Biochemist: The target is a bacterial C4-type zinc ribbon domain-containing protein: MVEGESDERKKSREEVEIINEIKQIDELLSRFERILEELSENGLPEEEVEMILQELRDISSGKENLVTRIRRQIRNLYERFYERYRESAITTINADGFCQACFVRATPRQVADIKTGRKLVFCESCGRILIWRGEDNEKD

The starting nanobody, numbered sequentially along its chain, is: QLQLVESGGGLVQAGGSMRLSCAASRNIAYANTGWHRQAPGKQRELVAKIETRVTDYADSVKGRFTISRDNTKNTVYLQMNSLKVEDTAVYYCAAADETQGRIYWGQGTQVTVSS

The predicted pose of the binder on its target:
């Protein structure tokens, strides 16, 4: 009786938390990839390139453990978007509810669901997973 | 803090070409940037966007419009070819700064396509 609704909310919240973690990892991967590109343009010694490549492999392995913990349909969607958009496969809304990838506003109901972390919400314009990050980041 | 200024709009005959420019007050090489448009009485809609290495276009402009970025000038461009009367709108440049959770918009530039 008491268990069903609470369990579903717990699973949904856990999945949102995993998605947030994956987004952070994707941003880290992107930073390392950019560093590698800049260094290769300047003729970086092979030893330093290999060190960066090893960091990328370690980070990617950690991400794969998280990706296996989300529902298969969501995982397949994420992987398809990651292939095209990399770190922008998961994107955020701002305080006013605008998707940071395509600049289209989410509905008030979607914004509420995103900000409470109650369930995963997808941008109706670009299809990406939307998360909330900031609490007071709009205050400057 | 980030300022975006559009230019290049104006009057053009159908079938013509026009290039819009969006000058940013600081580096946007890794920002999500794009062009939106709003025709009278209609909702603002995405036209084209450029992320680090990926461009995407609305179906209505594919093959006619090209978005590009010149990082040395902090400028994003929209090349519009084979213009149609339906392309008449105010065109807005936008850029996202995810570190601040903000979207910055330009003031808009009018594009009018006459038949």
């Amino acid at each position: 009786m008491v268990e069903g609704e609470s369990d579903e909310r717990k699973k949904s919240r856990e999945e949102v938390e995993i998605i947030n973690e994956i987004k952070q990892i994707d941003e880290l991967l992107s930073r390392f990839e950019r560093i590698l590109e800049e260094l290769s343009e300047n003729g970086l010694p092979e030893e330093e390139v290999e060190m960066i490549l090893q960091e990328l492999r370690d980070i990617s392995s950690g991400k794969e453990n998280l990706v296996t913990r989300i529902r298969r349909q969501i995982r397949n969607l994420y992987e398809r978007f990651y292939e095209r958009y990399r770190e922008s496969a998961i994107t955020t809304i701002n305080a006013d509810g605008f998707c940071q990838a395509c600049f289209v506003r989410a509905t008030p109901r979607q914004v509420a669901d995103i900000k409470t972390g109650r369930k995963l919400v997808f941008c109706e314009s670009c299809g990406r997973i939307l998360i909330w990050r900031g609490e007071d980041n709009e205050k400057d | 803090q980030l300022q975006l200024v559009e230019s290049g709009g104006g009057l053009v005959q159908a079938g013509g070409s026009m290039r819009l420019s969006c000058a940013a007050s600081r580096n946007i090489a890794y920002a999500n940037t794009g062009w939106h448009r709003q025709a009278p009485g209609k909702q603002r809609e995405l036209v084209a966007k450029i992320e680090t290495r990926v461009t995407d276009y609305a179906d209505s402009v594919k093959g006619r419009f090209t978005i590009s970025r010149d990082n040395t000038k902090n400028t994003v461009y929209l090349q519009m070819n084979s213009l149609k009367v339906e392309d008449t709108a105010v065109y807005y440049c936008a850029a996202a700064d995810e570190t601040q959770g903000r979207i910055y918009w330009g003031q808009g530039t009018q594009v009018t396509v006459s038949s």

Structural biologist: All structures and outcomes here are computed predictions, without experimental confirmation.

Biochemist: Is the K49I, R53G variant predicted to bind better, worse or the same as the start?

Structural biologist: Better, so it becomes the running best. In the binder's CDR2, I49 keeps the packing against target C102 while removing a positive charge near target R128, plausibly easing repulsion. G53 gives up a salt bridge to target E37. With both changed together, neither can yet take the credit.

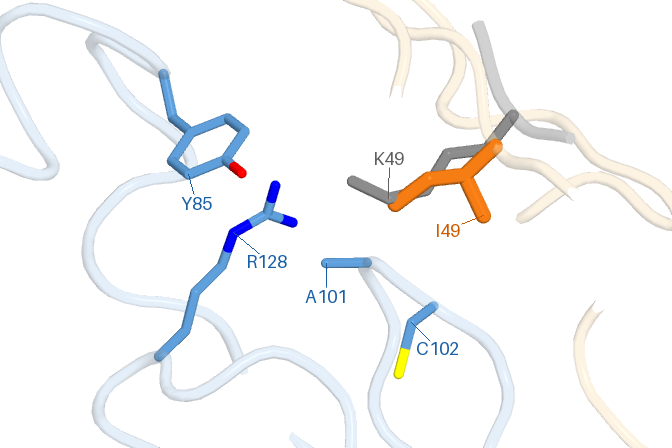
K49I beside target C102 and R128, with the old side chain gray, the new one orange and target residues blue. Only one of the repeated predictions is pictured each time, with dashes for its possible hydrogen bonds; only those that persist from model to model count as bonds in the text.

Biochemist: With N32L and I103L as the only differences from the running best, would predicted binding stay the same?

Structural biologist: No, it would fall sharply, with no reliable pose. Binder N32 in CDR1 normally hydrogen-bonds to the backbone of target Q100, while I103 in CDR3 rests against target F98, Q100 and F103. Leucine lacks the first residue's amide and branches differently from the second, so either substitution could be responsible.

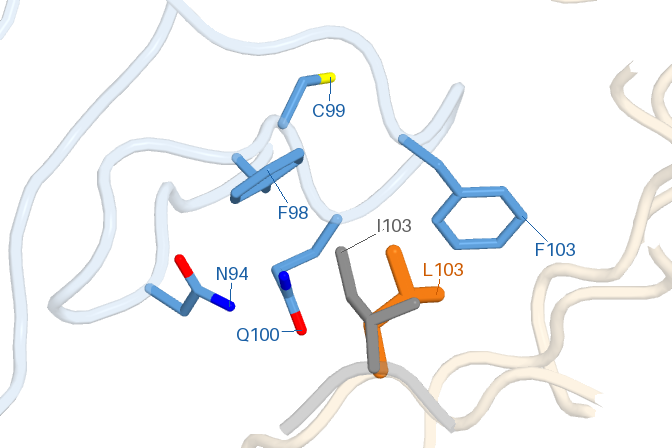
I103L laid onto the earlier pose, near target F98, Q100 and F103.

Biochemist: Is the E51D, E98R variant predicted to bind worse than the running best?

Structural biologist: Yes, worse. In CDR2, D51 keeps the hydrogen bond to target S88 but loses the salt bridge to R128, probably through shorter reach. In CDR3, R98 trades packing against target Q100 for a salt bridge to E87. Their effects cannot be separated.

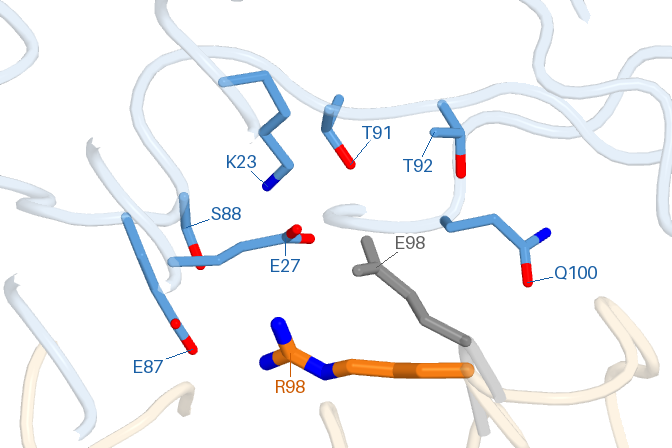
E98R with target K23, E27, E87 and Q100.

Biochemist: Is Q100I with I103M modelled as a stronger or weaker binder?

Structural biologist: Neither, about on par, so the running best stays. Binder position 100 in CDR3, previously without a steady partner, now grazes target D136 and N137. M103 loses target Q100 but still covers F98 and F103, which may be enough for a flexible hydrophobic side chain.

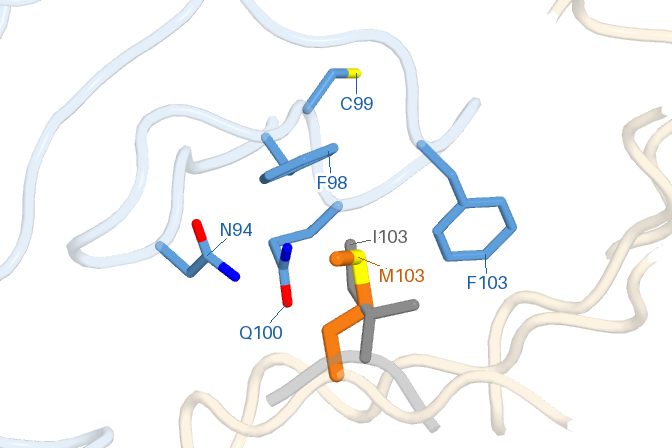
I103M with target F98, Q100 and F103.

Biochemist: For I49K with D56E, which way does predicted binding move?

Structural biologist: Steeply downward, and no dependable pose emerges. Lysine may restore repulsion with target R128. Binder D56 in CDR2 normally forms a salt bridge with target R84 and a hydrogen bond with Y85, an arrangement the longer glutamate might not fit, though this pair cannot show that.

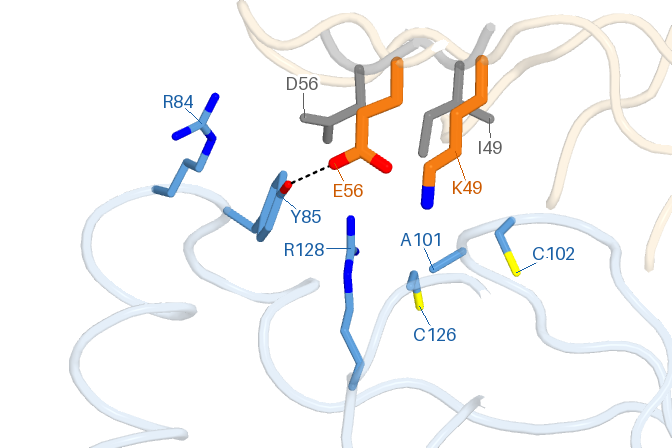
I49K and D56E with target R84, Y85, C102 and R128.

Biochemist: Is the G53R variant expected to be a stronger binder?

Structural biologist: No, equivalent. Where glycine has no lasting contact, arginine forms a salt bridge to target E37 but also approaches the positive R86, so the effects may cancel. This points to K49I as the source of the earlier gain.

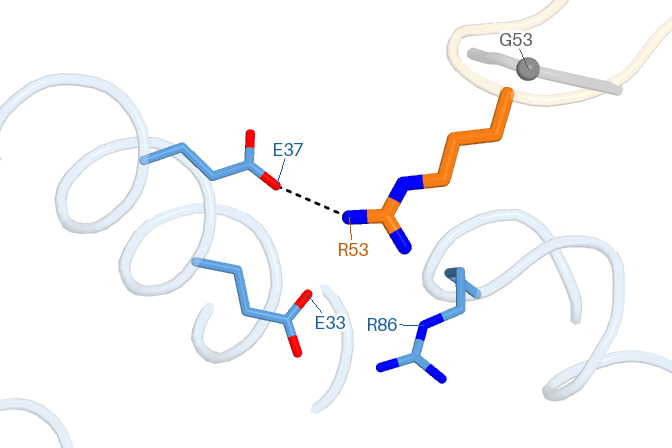
G53R with target E33, E37 and R86.

Biochemist: Does A95G with E98A come out better, worse or the same in the predictions?

Structural biologist: About the same. Binder position 95 in CDR3 only brushes target F103 either way. A98 loses packing against target Q100 but removes a negative charge near E27. Binder N32 and G101 gain hydrogen bonds to target A101 and Q100 respectively, perhaps compensating.

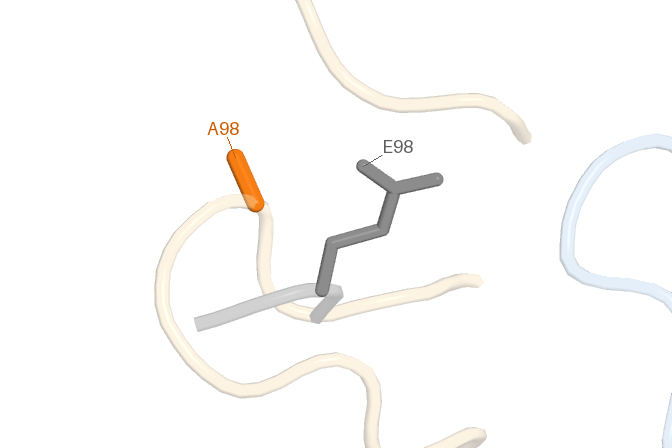
E98A, with the old binder laid onto the new pose.

Biochemist: If only A94S and R102K were introduced, both in CDR3, would modelled binding hold steady?

Structural biologist: No, it would drop greatly. Binder position 94 still lies against target F103, and position 102 still skims target Q100, so the contacts offer little explanation. Possibly serine's hydroxyl is poorly accommodated against the aromatic ring, but neither substitution is isolated.

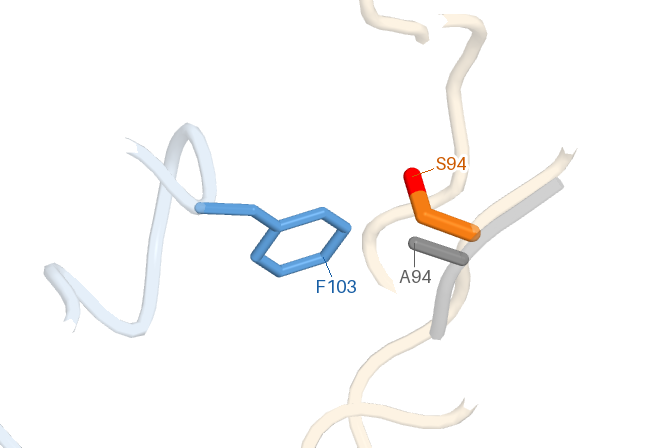
A94S beside target F103.

Biochemist: Is I49K alone predicted to be worse than the running best?

Structural biologist: Yes, far worse. Lysine still contacts target C102, but its charge sits near R128, and binder E51 loses its hydrogen bond to target S88. Isoleucine apparently supplies the packing without the electrostatic cost.

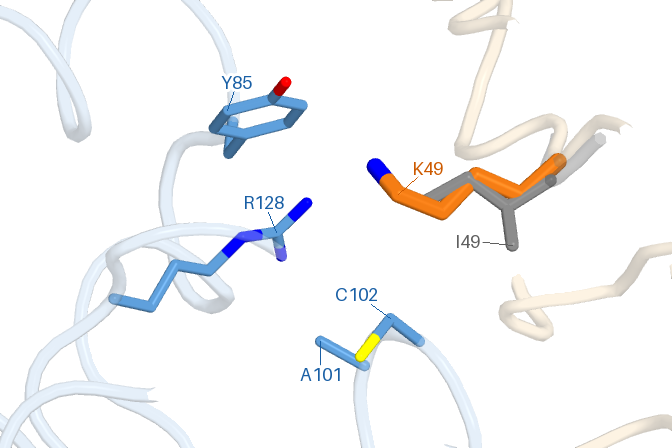
I49K with target Y85, C102 and R128.

Biochemist: Should we expect stronger or weaker binding from G53K with Q100I?

Structural biologist: Neither, the prediction is about level. K53 forms a salt bridge to target E37, and the backbone of binder I100 hydrogen-bonds to target N137. Neither position has a steady partner in the running best, so extra contacts need not bring a benefit.

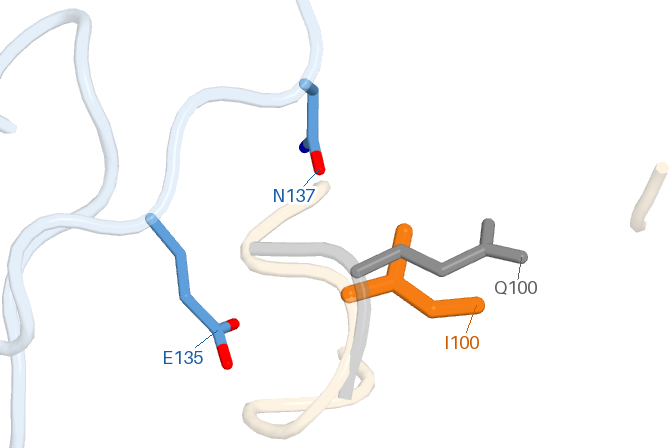
Binder Q100I with target E135 and N137.

Biochemist: In which direction does T33V with I49K shift computed binding?

Structural biologist: Far downward. Binder position 33 in CDR1 makes only glancing contact with target F103, before and after. K49 again approaches target R128, and binder E51 again loses target S88. The lysine alone could account for this.

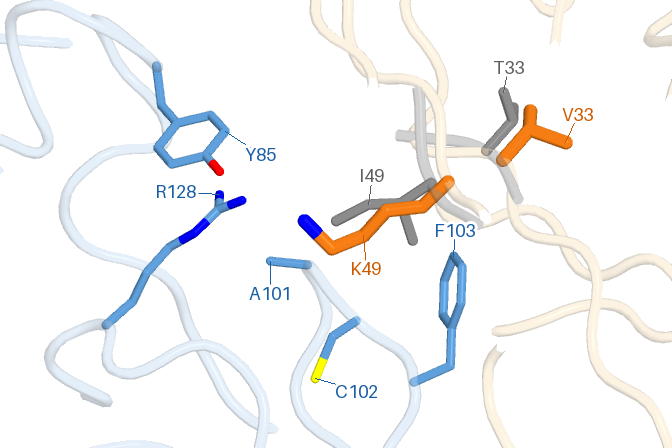
I49K and T33V with target C102, F103 and R128.

Biochemist: Is the D56R variant predicted to bind more strongly?

Structural biologist: No, more weakly. Aspartate's salt bridge to target R84 and its contacts with Y85 disappear, and arginine instead lies against target C126, near the like charge of R128. Binder V54 and T55 also lose their hold on target R84, and binder E51 loses target S88. Reversing this charge seems to unsettle much of CDR2.

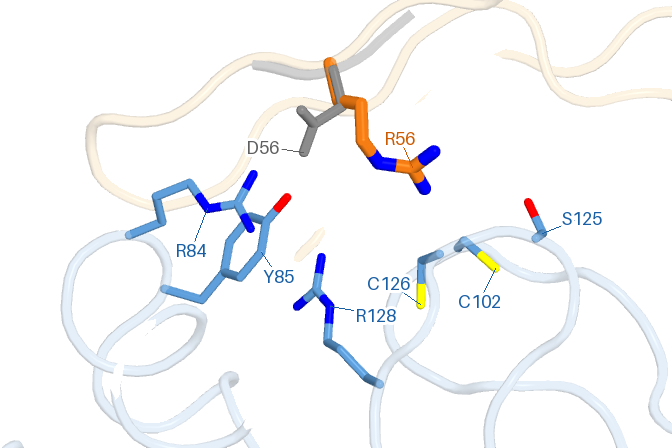
D56R with target R84, Y85, C126 and R128.

Biochemist: Is R102Y modelled as better, worse or the same?

Structural biologist: About the same. Arginine only grazes target Q100, and tyrosine does likewise while also brushing E138. This position seems peripheral, which casts suspicion on A94S in the earlier pair without proving it responsible.

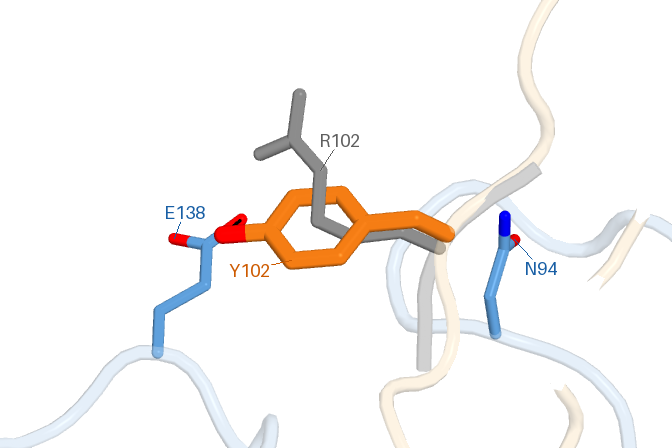
R102Y with target N94 and E138.

Biochemist: With only I49K and I103M changed, would predicted binding remain the same?

Structural biologist: No, it would decrease sharply. K49 brings its charge near target R128 once more, and M103 keeps target F98 and F103 while losing Q100. Methionine is tolerated in another pair and lysine is damaging alone, so lysine is the likely cause.

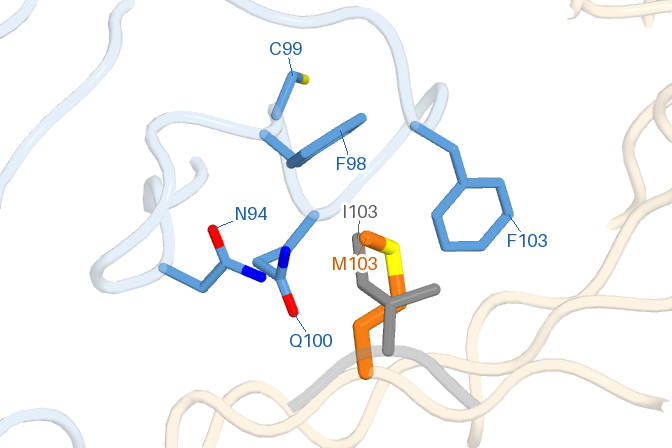
I103M with target F98, Q100 and F103.

Biochemist: Is the Y30F, A95G variant expected to bind worse?

Structural biologist: No, it is roughly equivalent. Without its hydroxyl, binder position 30 in CDR1 no longer rests against target R34, while position 95 still brushes target F103. Binder N32 shifts its hydrogen bond from the backbone of target Q100 to that of A101. The tyrosine's contact appears dispensable here.

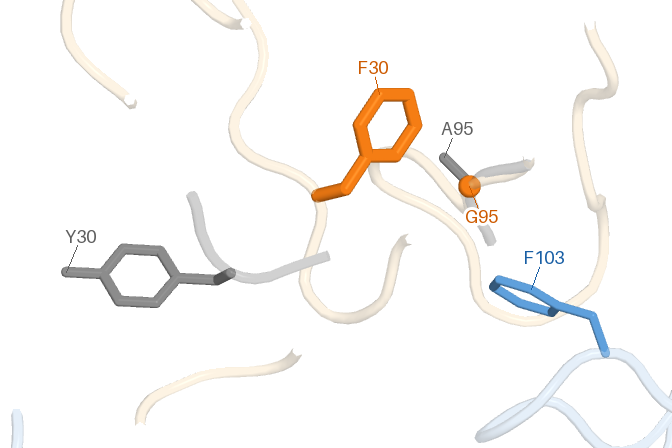
Y30F and A95G with target F103, with the old binder laid onto the new pose.

Biochemist: Is I103A a stronger or weaker binder in the predictions?

Structural biologist: Much weaker, and it has no trustworthy pose. Isoleucine spans target F98, Q100 and F103, and alanine's single methyl group probably cannot cover that largely aromatic surface. Hydrophobic bulk seems to matter here.

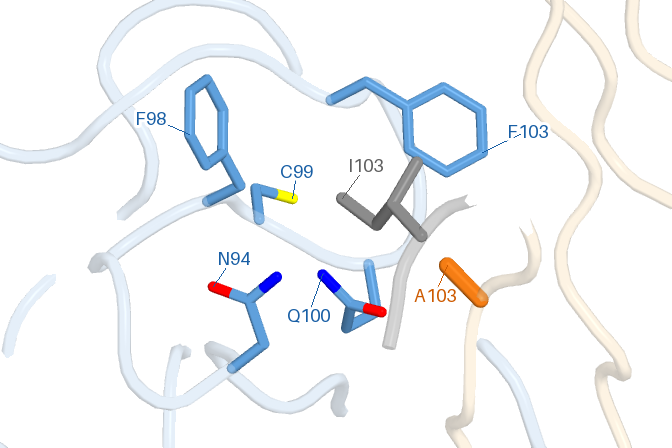
I103A with target F98, Q100 and F103.

Biochemist: For G53R with T99E, which way does computed binding go?

Structural biologist: Upward, and both substitutions join the running best. Unlike glycine, R53 forms a salt bridge with target E33 and lies against R86 despite their like charges. Binder position 99 in CDR3 has no stable partner before or after. Since G53R alone makes little difference, T99E probably contributes, by itself or with the arginine, though its contacts do not show how.

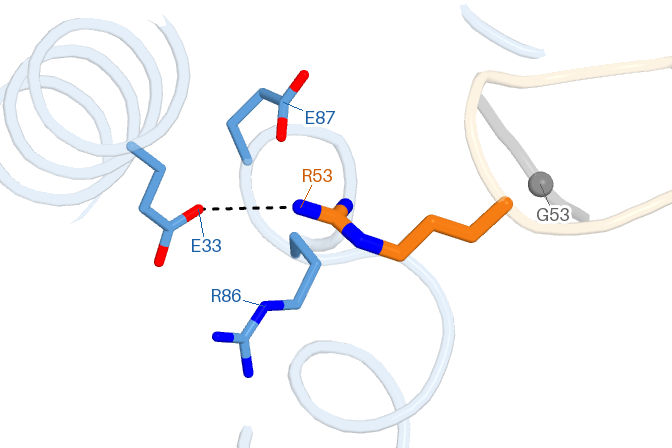
G53R with target E33, R86 and E87.

Biochemist: Is the A96G variant predicted to be stronger than that running best?

Structural biologist: Yes, stronger, and it is carried forward. In CDR3, alanine sits against target Q100 and F103, whereas glycine only skims F103. However, binder N32 gains a hydrogen bond to the backbone of target A101, and the backbone of binder G101 gains one to target N94. Removing the methyl group may let the loop settle more favorably.

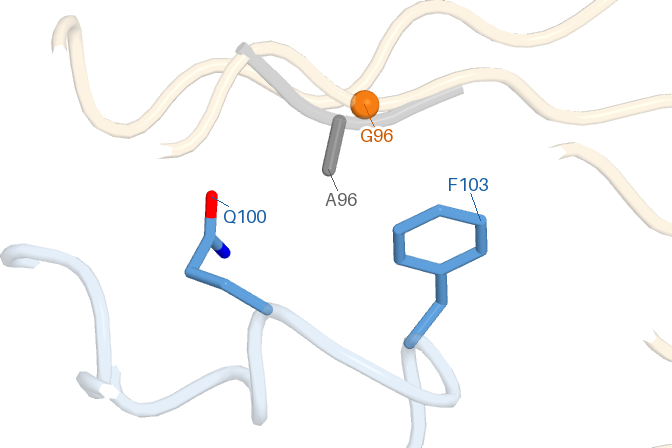
A96G with target Q100 and F103.

Biochemist: Which design ranks best overall?

Structural biologist: The one carrying K49I, A96G and T99E, with position 53 back at its starting arginine. It is predicted to bind far better than the start, with a confidently modelled interface in which binder E99 now forms a salt bridge to target R31. Its sequence is: QLQLVESGGGLVQAGGSMRLSCAASRNIAYANTGWHRQAPGKQRELVAIIETRVTDYADSVKGRFTISRDNTKNTVYLQMNSLKVEDTAVYYCAAGDEEQGRIYWGQGTQVTVSS

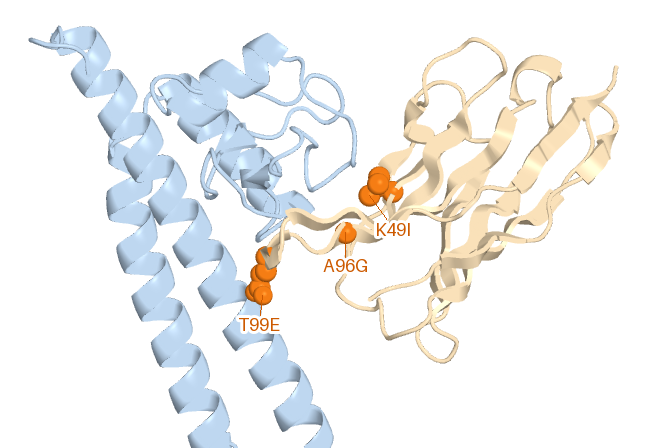
The whole final complex, with the target pale blue, the binder pale orange and side chains that differ from the start as orange spheres.

Biochemist: What does this target want from a binder?

Structural biologist: The predictions favor hydrophobic cover for target F98, C102 and F103. On the binder, that means isoleucine at 49 and a bulky nonpolar residue at 103, either isoleucine or apparently methionine, with A94 and framework H36 and W105 also meeting target F103. They favor keeping acidic D56 and E51 opposite target R84 and R128, and binder N32 for hydrogen bonding to the target backbone. Glycine is preferred at 96, as is glutamate at 99 alongside arginine at 53, while binder positions 30, 95, 100 and 102 appear more forgiving.

The predictions argue against lysine at 49, arginine at 56 and alanine at 103. The pairs N32L with I103L, A94S with R102K, and E51D with E98R are also disfavored, although the blame within each remains uncertain.